# Editing a nanobody against Legionella 8-oxo-dGTP diphosphatase

Target, 8-oxo-dGTP diphosphatase from Legionella: MKVAVAVITDARQRILITQRSQKTTHAGYWEFPGGKLEAGEEATLALIREIEEEVGLEVLHYTFLGEVNHTYSQHRVSLLIYHVDKFSGEAYPREGQMDLRWVDANSLQQFAFPAANLEIIKLLKKQHIIYR

Starting nanobody: QVQLVESGGGLVQAGGSLRLSCAASGSIGSILIMGWYRQAPGKERELVAAITRAGLLIYADSVKGRFTISRDNAKNTVYLQMNSLKPEDTAVYYCNFVILYVSGGLRSTDAYWGKGTPVTVSS

Predicted starting complex, target first:
Amino acid sequence: MKVAVAVITDARQRILITQRSQKTTHAGYWEFPGGKLEAGEEATLALIREIEEEVGLEVLHYTFLGEVNHTYSQHRVSLLIYHVDKFSGEAYPREGQMDLRWVDANSLQQFAFPAANLEIIKLLKKQHIIYR
Amino acid sequence: QVQLVESGGGLVQAGGSLRLSCAASGSIGSILIMGWYRQAPGKERELVAAITRAGLLIYADSVKGRFTISRDNAKNTVYLQMNSLKPEDTAVYYCNFVILYVSGGLRSTDAYWGKGTPVTVSS
């Protein structure tokens, strides 16, 4: 299974995170915006679609950061990680997320993330997107 | 209902050019992505080119520099100019629109596909 994931940064270098709904697994956990690729869907188009659907932002610029592979109990997930540093619109929860926040990189450790999302944070450090 | 109609396919010699067009009709929300995919016999369907509402252009590596996507938003129409055609460009070409719908503060998308237009590039 492939998932497109957006690390969205604003002009202040804050990172957008969303809080999972009580109606989902890991309810109350935080995550980076993103979603599964549809059958035959190209990954960057999935990224653009999911960001519009989930947080109402229109992507203006992106770069590929890398791939994170994570194994859940019976299946593997491939996270395709993109840095989005230009967008239009104002972010808001559209799918019943409990909350949405712009956070400084130094504050990410204060939030509970699923294990796969912790690997994304390691990638961001490696690529010098955060802690600069 | 949204209907997509492709035109412009056909038989062409290697090195030649074709221009595909695809127009949408019906009840249309906000068109987020207009794109062209292709499928050759025995292969999976692949993205050829797309243009987003914001004007971002996305091309498959195999067509960069040879194909140009463009649009006419007033006509809900997308175009694909295909130059320097090669036999490996032989496929059925499909247009695809991703349309955003907003209702009650919720956002969703639907994808619509054309029936396809065959392109054959002879050596």

The target site is a glutamate-rich helix, T44 to V55, with a neighboring strand and loops. Its L45, I48 and Y62 offer hydrophobic surface, while E52, E53 and E58 are acidic. Numbering is sequential along each chain, with no antibody scheme. All structures and binding effects here are computed, not measured.

## I33Y+L56Y

Q: What do tyrosines in the binder's CDR1 and CDR2 do?

A: Predicted binding is reduced. Both keep the old contacts, with target L45 and Y62 respectively, and Y33 adds a hydrogen bond to target E41. These contacts do not explain the loss.

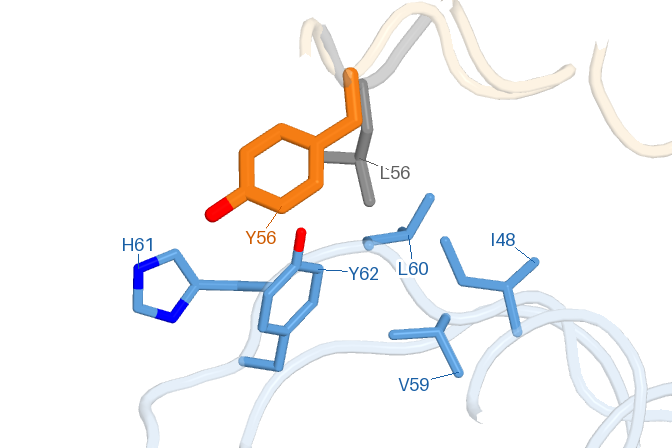
L56Y near target V59, L60 and Y62, with the old side chain gray, the new one orange and target residues blue. Each close-up shows one of several predicted models, with close polar atoms joined by dashes; a bond that most other predictions lack is treated as absent in the text.

## R107L+T109V

Q: How does a more hydrophobic CDR3 fare?

A: The mutant is predicted to bind more weakly. Position 107 loses its salt bridge to target E52 and only grazes target R94. V109 still lies against target R49 and E53, but without threonine's hydrogen bonding to E53. Either polar loss could be responsible.

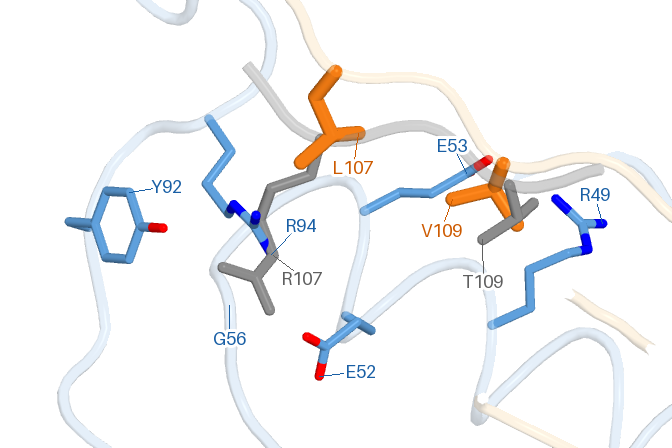
R107L+T109V with target R49, E52, E53 and R94.

## I33K+V98I

Q: What about lysine in CDR1 with isoleucine in CDR3?

A: The pair is predicted to destabilize the complex greatly, and no reliable pose emerges. Binder I33 touches target L45, and V98 touches target R49. Placing charge against leucine may be costly, but neither edit is tested alone.

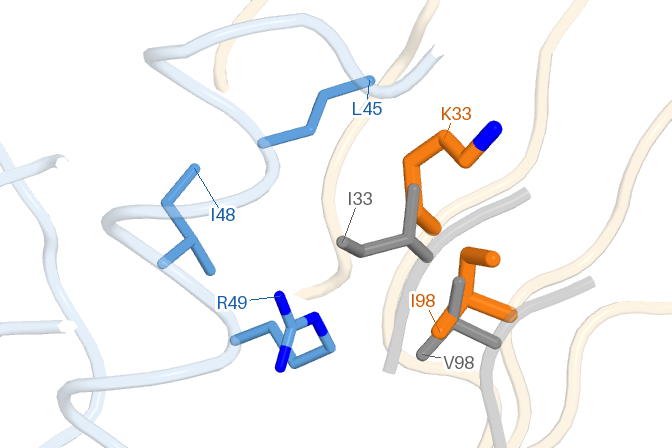
I33K+V98I with target L45, I48 and R49.

## I58W

Q: What does tryptophan do at this CDR2 position?

A: It is predicted to be strongly deleterious. The original isoleucine rests on target L45, whereas the mutant has no dependable placement. The double ring may be too bulky here.

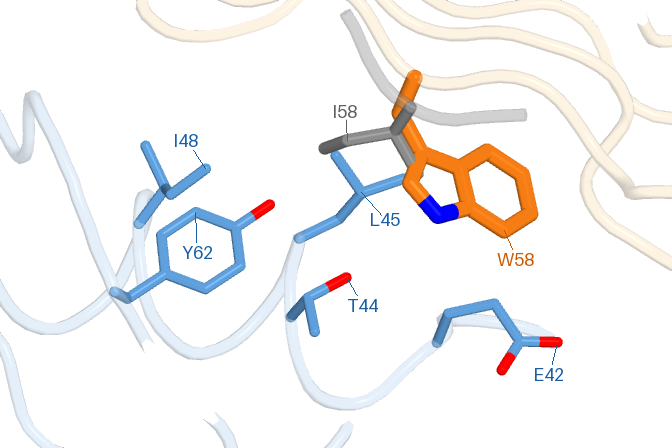
I58W near target T44, L45, I48 and Y62.

## Y101K

Q: Does swapping a CDR3 tyrosine for lysine matter?

A: Predicted binding is improved, and this becomes the running best. Neither residue touches the target consistently, though binder R53 gains packing against target E58. Positive charge may suit the acidic site from a distance, but direct contacts offer little explanation.

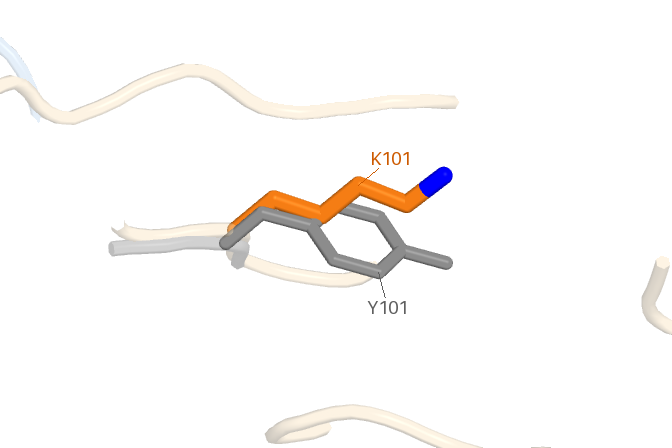
Y101K, with no target residue close enough to draw.

## T52F+T109D

Q: What follows from replacing these two binder threonines?

A: Predicted binding is sharply reduced, with no trustworthy pose. Phenylalanine may crowd target I48, which T52 touches. Aspartate may repel target E53, the hydrogen-bond partner of T109. The two effects cannot be separated.

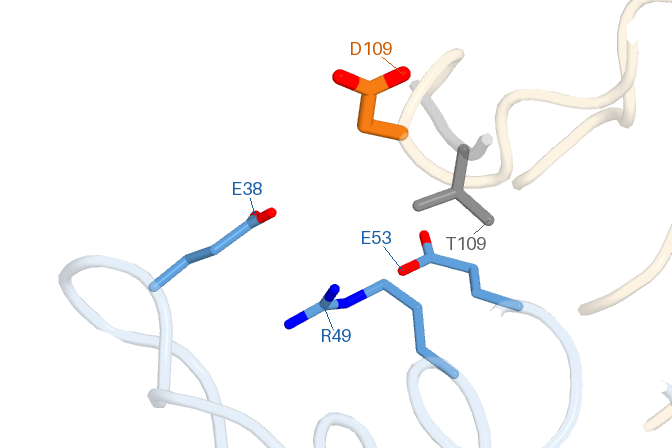
T109D near target E38, R49 and E53.

## A50G

Q: What if this CDR2 alanine loses its methyl group?

A: The edit is predicted to be neutral and is not kept. Glycine gives up alanine's contact with target L45, which apparently contributes little.

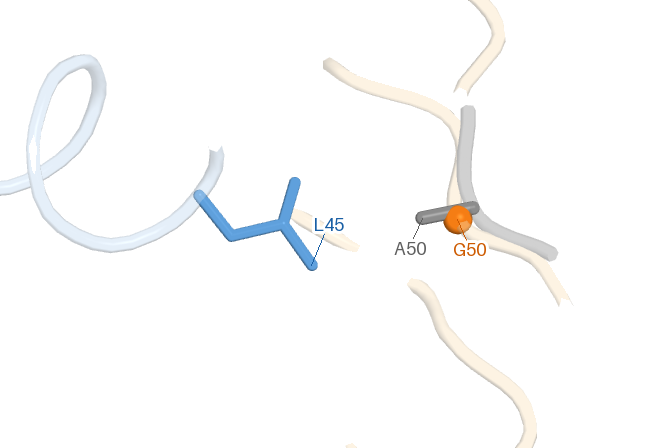
A50G beside target L45.

## V98N+R107L

Q: How do asparagine and leucine fare together in CDR3?

A: They are predicted to destabilize the complex. N98 hardly reaches target R49, where valine packs, and L107 keeps contact with target E53 and R94 but cannot pair with E52. Binder R53 and I58 also lose packing on target E58 and L45, respectively. Both mutants containing R107L fare worse, though neither isolates it.

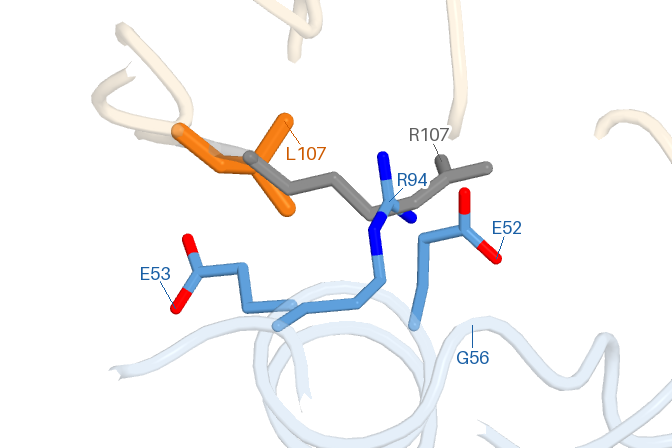
R107L with target E52, E53 and R94.

## A50L

Q: What does leucine do at binder position 50?

A: The mutant is predicted to bind far more weakly, and its pose is unresolved. Since glycine is tolerated, the gap beside target L45 probably admits only small residues.

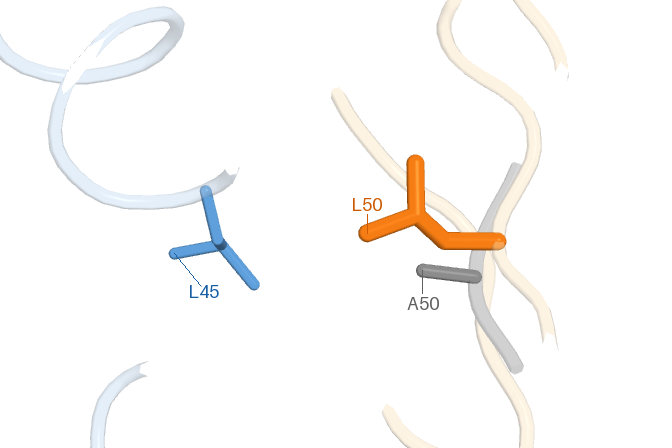
A50L beside target L45.

## L32R

Q: What happens with arginine at this CDR1 position?

A: It is predicted to be strongly deleterious. Leucine lies against target E52, while arginine forms salt bridges to both E52 and E58. However, binder R53 loses its E52 bridge and E58 packing, and binder T109 leaves target R49. The two arginines plausibly compete for the same acids.

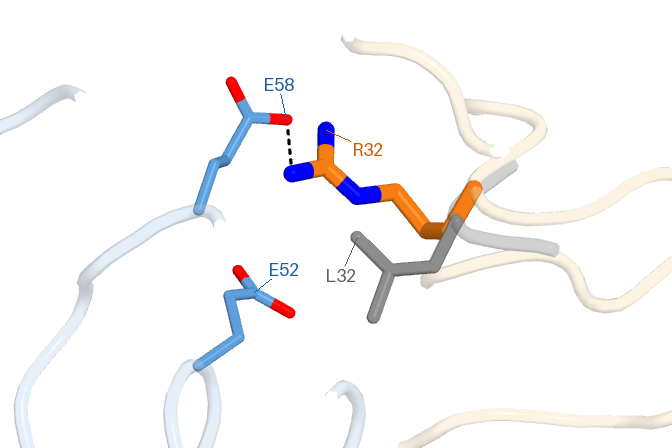
L32R with target E52 and E58.

## L32D

Q: And aspartate at the same position?

A: Predicted binding is again greatly reduced. D32 puts negative charge beside target E52, and binder R107 loses its bridge to that residue. Binder I33 slips off target L45, although new contacts appear elsewhere. Position 32 seems to prefer an uncharged side chain.

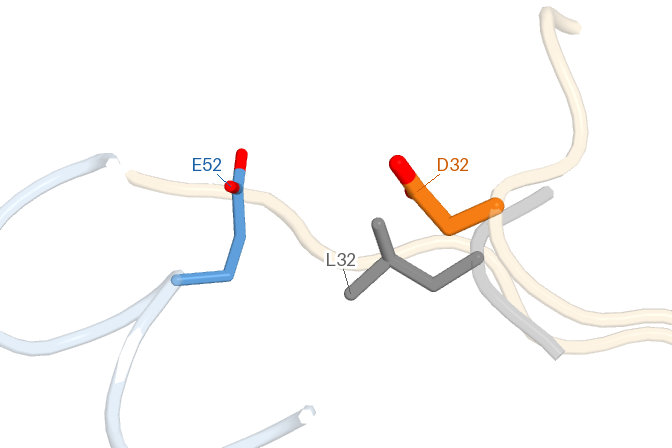
L32D beside target E52.

## L56R

Q: How does arginine compare with this CDR2 leucine?

A: It is predicted to destabilize the complex severely. In the running best, leucine covers target V59, L60 and Y62. Arginine retains only Y62, adding a hydrogen bond that seemingly cannot repay the lost hydrophobic contact.

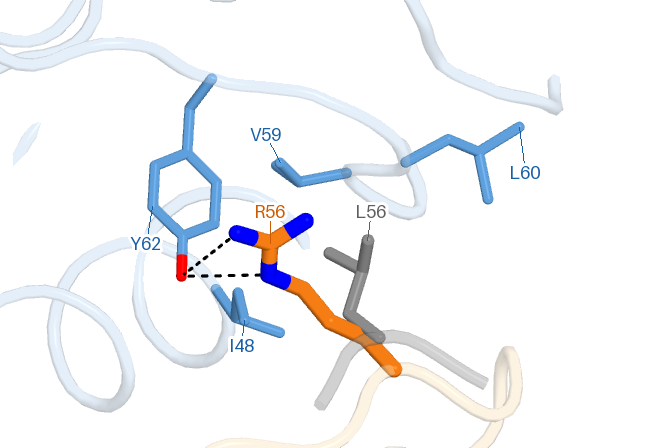
L56R with target V59, L60 and Y62.

## A54Q

Q: What does glutamine do at binder position 54?

A: Predicted binding is essentially unchanged, so the running best stands. Alanine's backbone hydrogen bond to target E58 gives way to one from glutamine, which also reaches target L60. Binder Y37 gains contact with target L45 as I58 loses it, so gains and losses may cancel.

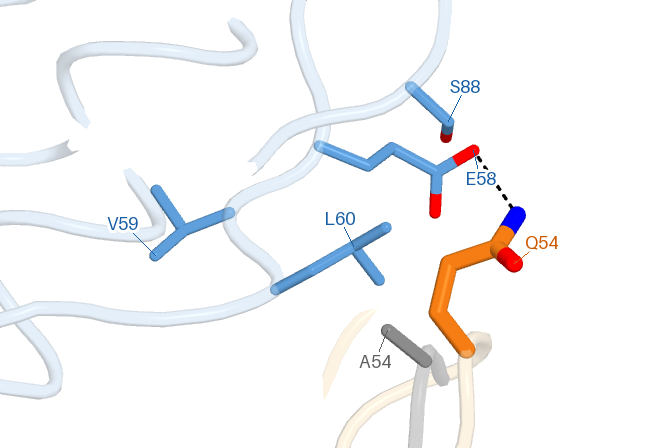
A54Q near target E58 and L60.

## L32I+I58F

Q: What do these hydrophobic swaps in CDR1 and CDR2 do?

A: The mutant is predicted to bind more tightly and becomes the running best, retaining Y101K. I32 adds target R49 to the E52 contact. Where isoleucine meets only target L45, F58 spans T44, L45, I48 and Y62, suggesting that a single ring fits where tryptophan does not. Binder R107 also trades its E52 salt bridge for hydrogen bonds to the backbone of target E53 and E54. Neither edit can be credited alone.

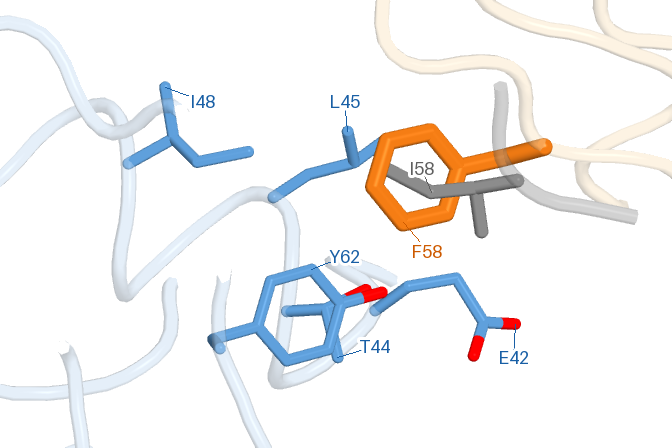
I58F with target T44, L45, I48 and Y62.

## A111R

Q: What does arginine do late in CDR3?

A: It is predicted to be beneficial and joins the running best. Alanine makes no lasting contact, but arginine forms salt bridges to target E38 and E41. These likely outweigh its closeness to positively charged target R49. At target E95, packing by binder L106 replaces a backbone hydrogen bond from binder G105.

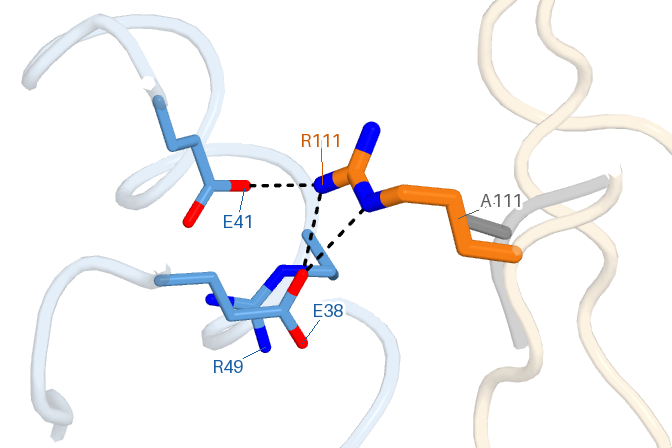
A111R with target E38, E41 and R49.

## R107K

Q: How does lysine compare with this CDR3 arginine?

A: Predicted binding is reduced. In the running best, R107 hydrogen-bonds to the backbone of target E52, E53, E54 and Y92. Lysine loses this network and touches only the similarly charged target R94. Arginine's flat guanidinium group, with its several hydrogen-bond donors, appears to matter beyond its charge.

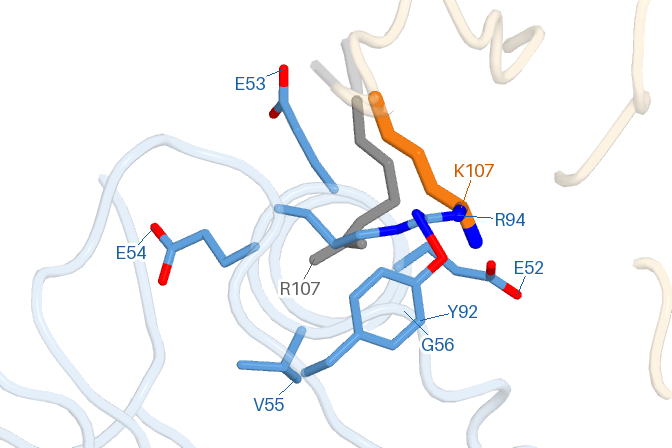
R107K near target E52, E53, E54, Y92 and R94.

## L32I+I58F+Y101K+A111R

The overall best carries these four edits and is predicted to bind far more tightly than the start, with a confidently modelled interface.

Final nanobody: QVQLVESGGGLVQAGGSLRLSCAASGSIGSIIIMGWYRQAPGKERELVAAITRAGLLFYADSVKGRFTISRDNAKNTVYLQMNSLKPEDTAVYYCNFVILKVSGGLRSTDRYWGKGTPVTVSS

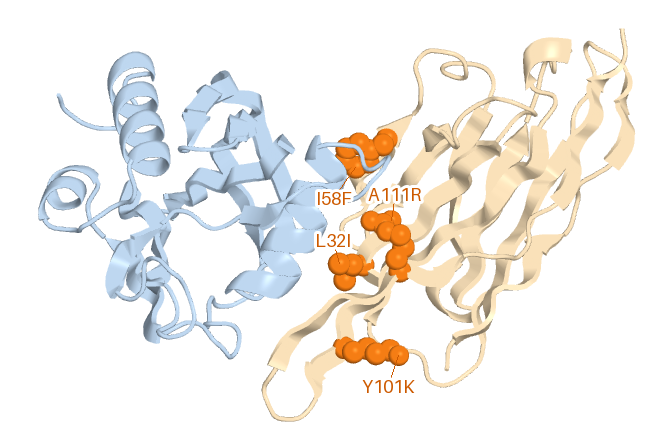
The final complex, with the target pale blue, the binder pale orange and side chains that differ from the start as orange spheres.

## What this target wants from a binder

The predictions favor hydrophobic cover for target L45, I48 and Y62, supplied by binder I33, L47, L56 and F58. Binder position 50 should stay small and position 32 aliphatic, while position 54 tolerates alanine or glutamine.

Around this patch, they favor arginines with distinct target partners: binder R53 for E52 and E58, R111 for E38 and E41, and R107 for the backbone at the helix end. Binder T109 supplies hydrogen bonding to target E53, and lysine at 101 is favored without steady contact.

They disfavor either charge at binder position 32, arginine at 56, leucine at 50, tryptophan at 58 and lysine at 107. New salt bridges appear most useful when they reach unclaimed acids and leave existing pairs intact.